# Designing a minibinder against a Chromatiales CBS domain-containing protein

The binder covers a largely helical surface of a CBS domain-containing protein from Chromatiales, where hydrophobic side chains lie between charged patches.

Target sequence: MNVEHILKNKNAGNYIAEANDSLADAIKTMAANRIGSLIVLKNGQPDGIVTERDVMYAAAEHSNKMFALKVAEVMSSHLITCNLESTLDHAMEMMINNETEHRIRHLPVVDNEGQFAGIISMSDVVSALLTKTEFENKLLMNYIKNWPDAEA

Starting design, a 94-residue minibinder: HSEEEEAKRRFVRRAIRNIERVIRKMEREADDDEDDREILRILRRFVRAIERQLDNGANPRLLIRLLQKGVQVLSFFGNPGGVASFFAELEDVQ

Computed backbone of the complex, before any changes:
């Protein structure tokens, strides 16, 4: 099972901003959806990430003028993505252990051309991965057949 | 079952209890982050399913593999309660 299989018609708009959006609009999106970061797109490709911390730094430097800044001016371009073909184990590992040393709750997904294909959440990955693992273990065991109560 | 397998089953049950204790701690400390709470709910259900398999005579070595995956999920929340260290002890029981 890979990322493509769990990538649904989820409303990814709750988690994205455009590079030319105002920071004010990005803040509204974060607040409305109760999310601490947004994936920033440019021409359909992941371009960066803007976080509540970036907002705090912008406020400290620009005061009320921060609201007119563009998202691209405050975002980090250090963005981690996965491919549609990525395994769930790989995606989970990237969300837990990555070079940013930050936990990733929402991982952007790209296709073979680098175009944004959607977002997966850690809870989606965990749900699919643990359900798959439990199911495979159940099939392997042929429930109880490898233990005395059934046939042995 | 052999005495060694019964010892492994007992050890697996202790691991389950410890993981459940850590999950409850994380649930109390969770911020108002719905994704974190959902992860913990999924993990609790998963561990309970492992316990049901243990009660139904499942191979304890296979259940340890499942618990390893659960501990990996817990590591998303940092190093809660030294769970990784406890799990290393489980592998030594093999």
């Amino acid at each position: 099972m890979n990322v493509e299989h769990i990538l649904k018609n989820k409303n990814a708009g709750n988690y994205i901003a455009e590079a030319n959006d105002s920071l004010a609009d990005a803040i509204k999106t974060m607040a409305a959806n109760r999310i601490g970061s947004l994936i920033v797109l440019k021409n359909g490709q992941p371009d960066g990430i803007v976080t509540e911390r970036d907002v705090m730094y912008a406020a400290a430097e620009h005061s009320n003028k921060m609201f007119a800044l563009k998202v691209a001016e405050v975002m980090s371009s250090h963005l981690i993505t996965c491919n549609l073909e990525s395994t769930l184990d790989h995606a989970m590992e990237m969300m837990i252990n990555n070079e940013t040393e930050h936990r990733i709750r929402h991982l952007p997904v790209v296709d073979n051309e680098g175009q944004f294909a959607g977002i997966i959440s850690m809870s989606d990955v965990v749900s699919a991965l643990l359900t798959k693992t439990e199911f495979e273990n159940k099939l392997l065991m042929n429930y109880i057949k490898n233990w005395p109560d059934a046939e042995a | 079952h052999s005495e060694e397998e019964e010892a492994k089953r007992r050890f697996v049950r202790r691991a389950i209890r410890n993981i459940e204790r850590v999950i409850r701690k994380m649930e109390r400390e969770a911020d108002d982050d719905e994704d974190d709470r959902e992860i913990l709910r999924i993990l609790r259900r998963f561990v309970r399913a492992i316990e049901r398999q243990l009660d139904n005579g499942a191979n304890p070595r296979l259940l340890i593999r499942l618990l390893q995956k659960g501990v990996q999920v817990l590591s998303f929340f940092g190093n809660p309660g030294g769970v990784a260290s406890f799990f290393a002890e489980l592998e030594d029981v093999q």

The binder's second and third helices cover the target's hydrophobic Met92, Ile96, Met122, Val126 and Leu130, bordered by its Arg34, Arg103, Arg105, Asp89 and Glu93. All structures and binding outcomes here are computed estimates, and none has been measured. Each candidate is built on the best design so far and compared with it, and changes always refer to the binder.

## Arg9Gly/Asp36Glu

Arg9, in the first helix, has no stable contact, while Asp36 forms a salt bridge with the target's Arg105. According to the structural model, the pair greatly decreases binding, and no reliable placement of the binder emerges. Glycine may destabilize the helix, or the longer glutamate may fit the bridge poorly. The starting design stays.

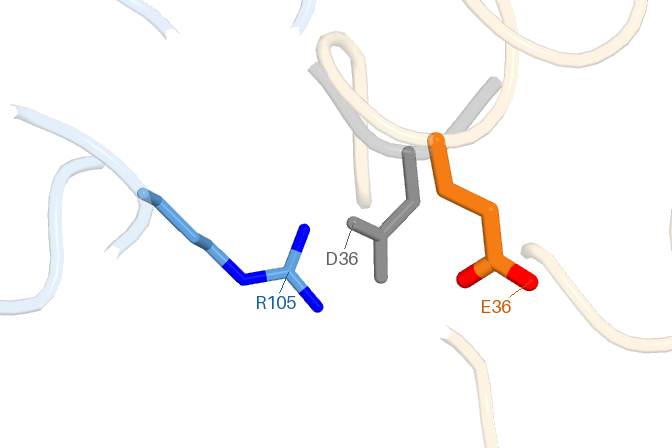
Asp36Glu near the target's Arg105, with the old side chain gray, the new one orange and target residues blue. Only one of the repeated predictions is pictured each time, with dashes for its possible hydrogen bonds; the description keeps to bonds found in a majority of the models.

## Leu63Tyr/Arg65Gln

Neither third-helix residue holds a steady contact. The changes seem to leave predicted affinity intact and are not kept. Tyr63 rests against the target's Phe135 to no evident benefit, and Gln65 remains unengaged.

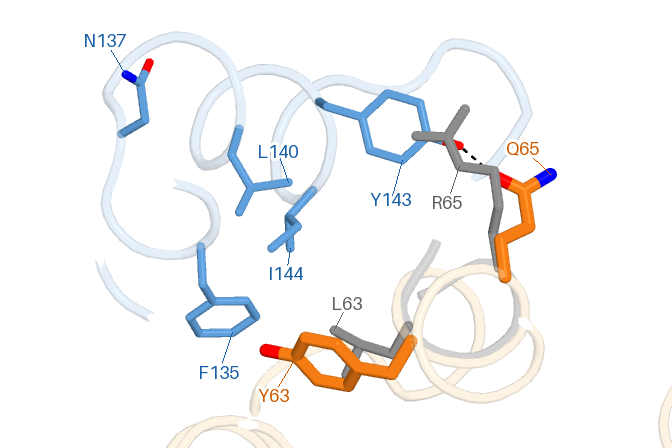
Leu63Tyr/Arg65Gln with the target's Phe135, Asn137, Leu140, Tyr143 and Ile144.

## Asp35Glu/Ala49Arg

In the second helix, Asp35 hydrogen-bonds to the target's Ser123, and Ala49 grazes its Glu134. This pair makes predicted binding stronger and becomes the best design so far. Glu35 lies against the target's Ser123 and hydrogen-bonds to the backbone there and at Met122, while Arg49 only brushes its Leu130. Glutamate's extra reach is a plausible reason, though neither change is tested alone.

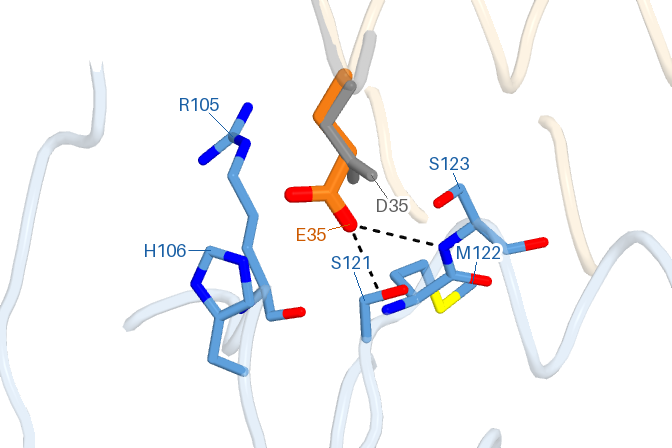
Asp35Glu with the target's Arg105, His106, Ser121, Met122 and Ser123.

## Glu34Arg/Phe46Tyr

Glu34, early in the second helix, has no lasting partner, and Phe46 sits against the target's Leu130. The model leaves binding about the same, so neither change is carried forward. The binder's new Arg34 meets the target's Arg34 and the backbone of its Asn33, and Tyr46 adds contact with its Phe135. The loss of Gln72's hydrogen bond to the target's Glu93 may offset these gains.

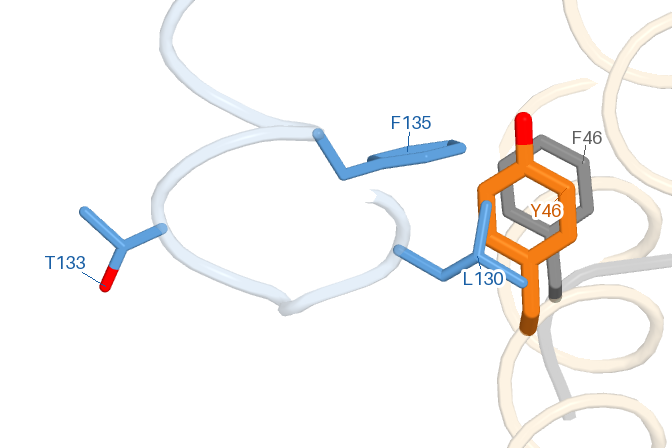
Phe46Tyr with the target's Leu130, Thr133 and Phe135.

## Leu66Asn/Phe77Tyr

In the third helix, Leu66 has no steady contact at this stage, and Phe77 skims the target's Arg103. The pair seems to diminish predicted affinity sharply and is dropped. Tyr77 presses against the target's Arg103 and Met122, but the binder shifts. Ile42 leaves the target's Val126 and Leu130, and Lys69 loses its bridge to the target's Asp89. The added hydroxyl may force this movement, or asparagine, a poor helix former, may unsettle the fold.

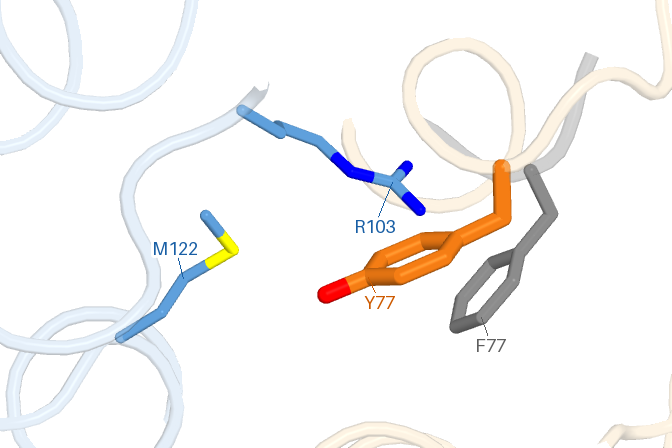
Phe77Tyr with the target's Arg103 and Met122, the old binder laid onto the new pose.

## Asn59Asp/Leu63Ile

Loop residue Asn59 and nearby Leu63 both lack stable contacts in the best design so far. The changes make computed binding essentially no different and are not kept. Asp59 grazes the target's Met141 and Ile63 its Asn137, probably too lightly to matter.

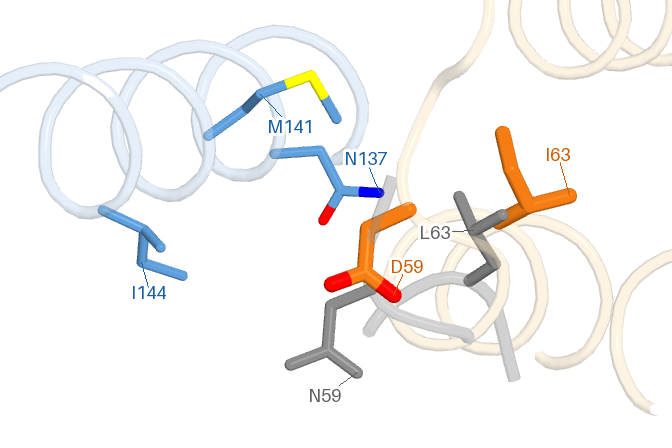
Asn59Asp/Leu63Ile with the target's Asn137, Met141 and Ile144.

## Glu35Pro/Leu66Phe

Glu35 hydrogen-bonds to the backbone of the target's Met122 and Ser123, while Leu66 has no regular partner. According to the model, binding decreases greatly, and the candidate is set aside. In a shifted pose, Pro35 lies against the target's Arg105, and Phe66 reaches its Phe135 and Leu139. Proline cannot make glutamate's hydrogen bonds, a likely cost, though the bulkier Phe66 may also displace the binder.

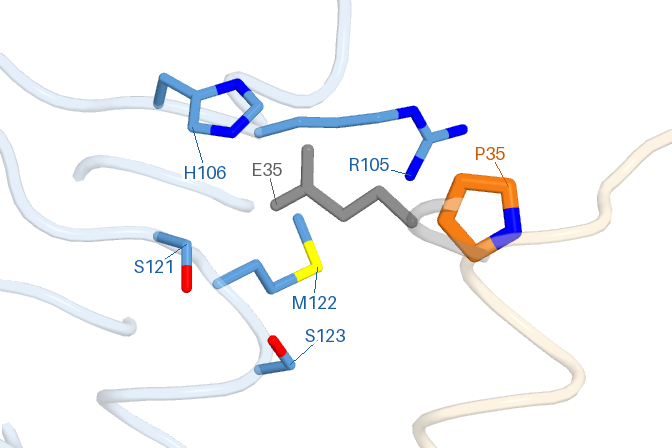
Glu35Pro with the target's Arg105, His106, Ser121, Met122 and Ser123.

## Ala58Gly/Phe76Leu

Loop residue Ala58 has no steady contact. Phe76, in the third helix, nestles among the target's Ile96, Arg103, Ile104, Arg105 and Met122. The pair seems to lower predicted affinity and is not adopted. Leu76 touches the target's Met92, Ile96 and Met122, and the binder moves, taking Ile42 off the target's Val126 and Leu130. Gly58 contacts nothing but may loosen the loop, so leucine need not be the cause.

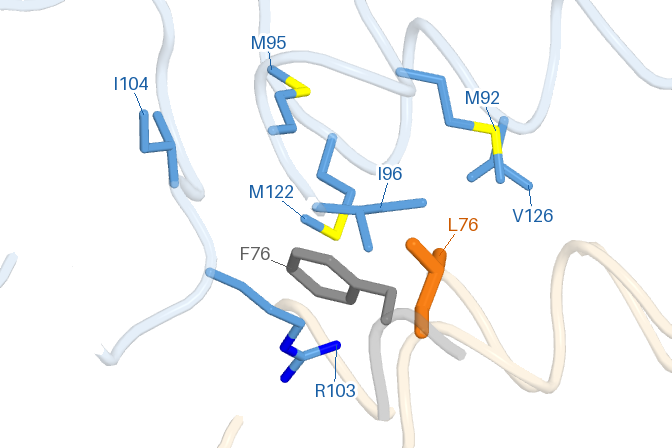
Phe76Leu with the target's Met92, Met95, Ile96, Arg103, Ile104, Met122 and Val126.

## Ile39Ala/Gln53Lys

In the second helix, Ile39 covers the target's Met122, Ser123 and Val126, while Gln53 has no stable contact. The changes make modelled binding much weaker and are discarded. Ala39 reaches only the target's Ser123, Lys53 finds no partner, and the pose shifts. Removing hydrophobic bulk from the middle of the interface is the likelier cause.

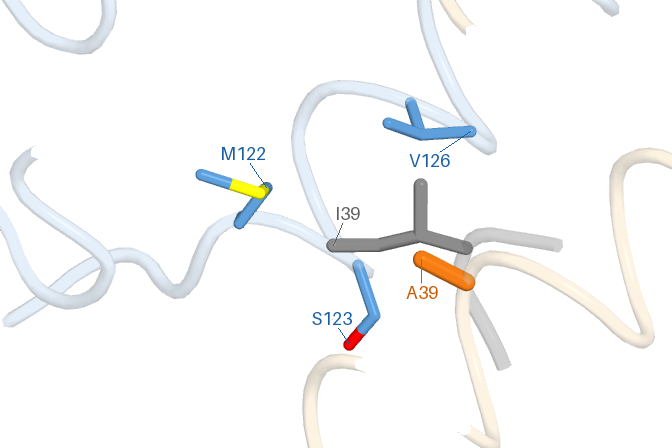
Ile39Ala with the target's Met122, Ser123 and Val126.

## Glu34Arg/Phe76Leu

Glu34 has no steady partner, and Phe76 occupies the site around the target's Ile96 and Met122. According to the model, this combination increases binding, and it becomes the best design so far.

The binder's Arg34 hydrogen-bonds to the target's Tyr15 and lies against the target's Arg34, with a hydrogen bond between their backbones. Leu76 keeps contact with the target's Ile96 and Met122 and makes a backbone hydrogen bond to its Arg105. As the pose shifts, Asp32 gains a salt bridge to the target's Arg34, and Asp36 to its Arg103. Neither change helped in its earlier pairing, so they may work together, or their earlier partners may have masked a benefit.

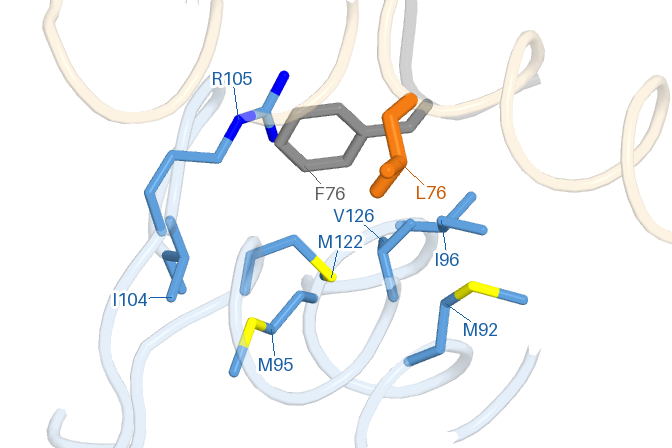
Phe76Leu with the target's Met92, Met95, Ile96, Ile104, Arg105, Met122 and Val126.

## Ile42Leu/Gln72Arg

Ile42 now rests on the target's Ser123 and Ser127, and Gln72 on its Met92. The pair seems to diminish computed affinity greatly and is dropped. Leu42 touches the target's Val126 and Ser127, and Arg72 bridges to its Asp89 and Glu93. However, Phe46 loses the target's Glu134, and Leu62 loses its hold on the target's Asn137 and Leu140, which may outweigh the new charge pairing.

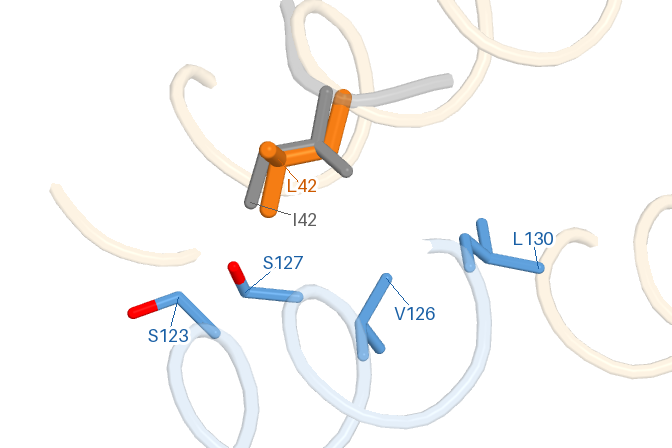
Ile42Leu with the target's Ser123, Val126, Ser127 and Leu130.

## Asp36Thr/Ala58Ile

Asp36 forms salt bridges with the target's Arg103 and Arg105, while Ala58 grazes its Met141. The changes make predicted binding much weaker and are not kept. Thr36 merely brushes the target's Arg105, Ile58 skims its Leu139, and the shifted binder loses contacts with its Arg34. Neutral threonine cannot replace the salt bridges. Together with the glutamate candidate, this suggests that both charge and length matter, although each came with a second change.

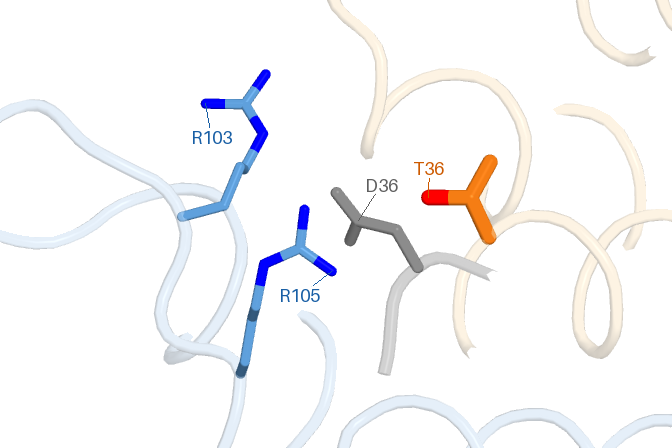
Asp36Thr with the target's Arg103 and Arg105.

## Lys69Thr/Ser75Pro

In the third helix, Lys69 bridges to the target's Asp89 and lies along its Leu130, while Ser75 grazes its Ile96. The model predicts decreased binding, and the candidate is set aside. Thr69 keeps the target's Leu130 and hydrogen-bonds to its Thr133, but the salt bridge is gone. Pro75 still only grazes the target and may distort the helix, as Gln72 also loses the target's Met92.

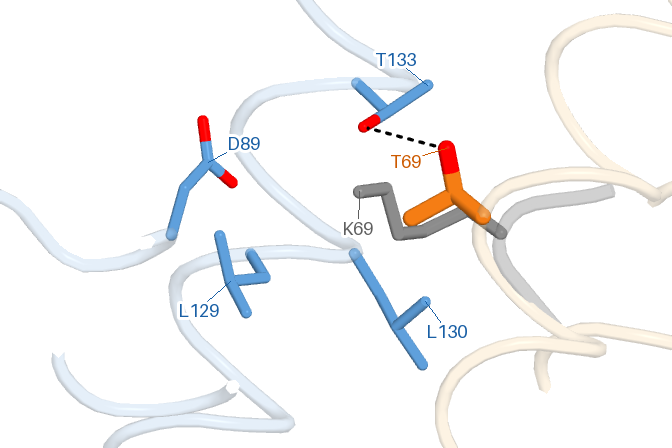
Lys69Thr with the target's Asp89, Leu129, Leu130 and Thr133.

## Asn56Ala/Gln72Arg

Asn56, in the second helix, has no stable contact, and Gln72 lies on the target's Met92. The pair seems to reduce predicted affinity and is dropped. Ala56 stays unengaged, and Arg72 keeps the target's Met92 without forming salt bridges. The pose shifts, and Phe46 and Leu62 lose the same contacts as in the earlier Arg72 candidate, which points tentatively to the arginine.

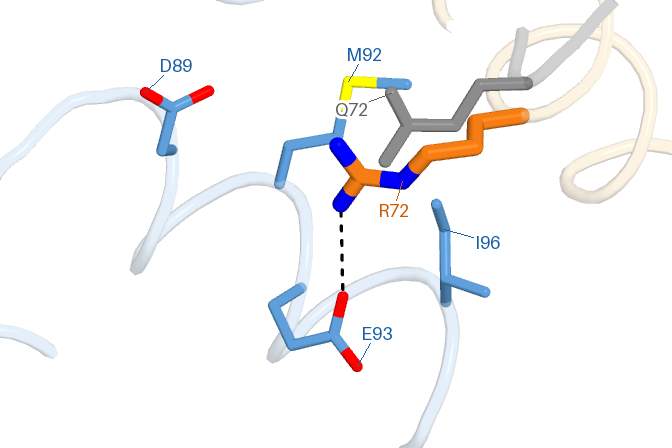
Gln72Arg with the target's Asp89, Met92, Glu93 and Ile96.

## Ile42Leu/Arg61Leu

Ile42 sits on the target's Ser123 and Ser127, and Arg61, in the third helix, brushes its Glu151. The changes make modelled binding weaker and are not adopted. Leu42 keeps the same partners, Leu61 has none, and Lys69 moves from the target's Leu130 to its Thr133. These small differences do not clearly explain the decline.

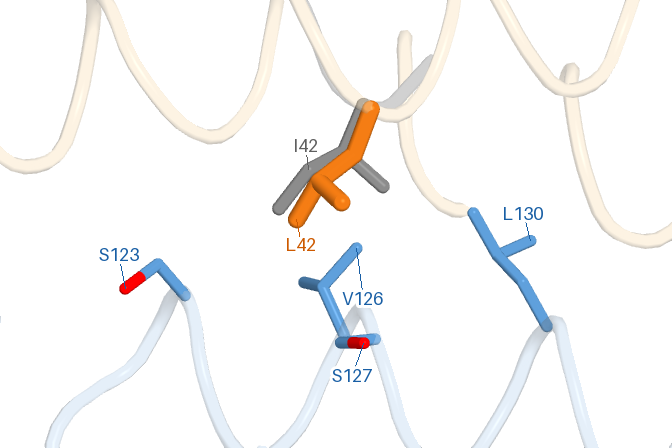
Ile42Leu with the target's Ser123, Val126, Ser127 and Leu130.

## The best design overall

The best design carries Glu34Arg/Asp35Glu/Ala49Arg/Phe76Leu. It is predicted to bind better than the starting design, with a confidently modelled interface.

Final sequence: HSEEEEAKRRFVRRAIRNIERVIRKMEREADDDREDREILRILRRFVRRIERQLDNGANPRLLIRLLQKGVQVLSLFGNPGGVASFFAELEDVQ

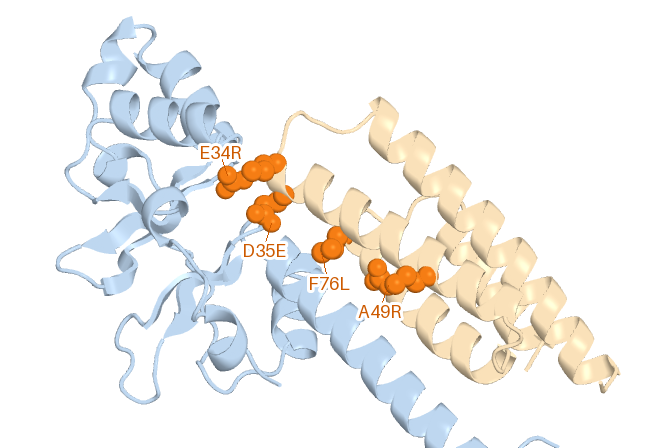
The whole final complex, with the target pale blue, the binder pale orange and side chains that differ from the start as orange spheres.

## What this target wants from a binder

The predictions favor acidic binder residues facing the target's arginines: Asp32 at its Arg34, Asp36 at its Arg103 and Arg105, and Glu35 reaching its Ser123. Beside them, the binder's Arg34 adds hydrogen bonds, with a predicted gain only when paired with Leu76.

In the middle, they favor hydrophobic side chains: Ile39, Ile42, Phe46, Val73 and Leu76 against the target's Ile96, Met122, Ser123, Val126, Ser127 and Leu130. Toward the edges, Lys69 pairs with the target's Asp89, Arg49 now pairs with its Glu134, and neutral Gln72 rests on its Met92. Leu62, Arg65 and Leu66 gather around the target's Asn137.

Because changes came in pairs, the warnings are inferences. The predictions argue against shrinking Ile39, replacing Asp36 or Lys69, placing leucine at 42 or arginine at 72, and putting glycine or proline into the helices. New contacts alone are a poor guide, since several candidates gain them without any predicted benefit.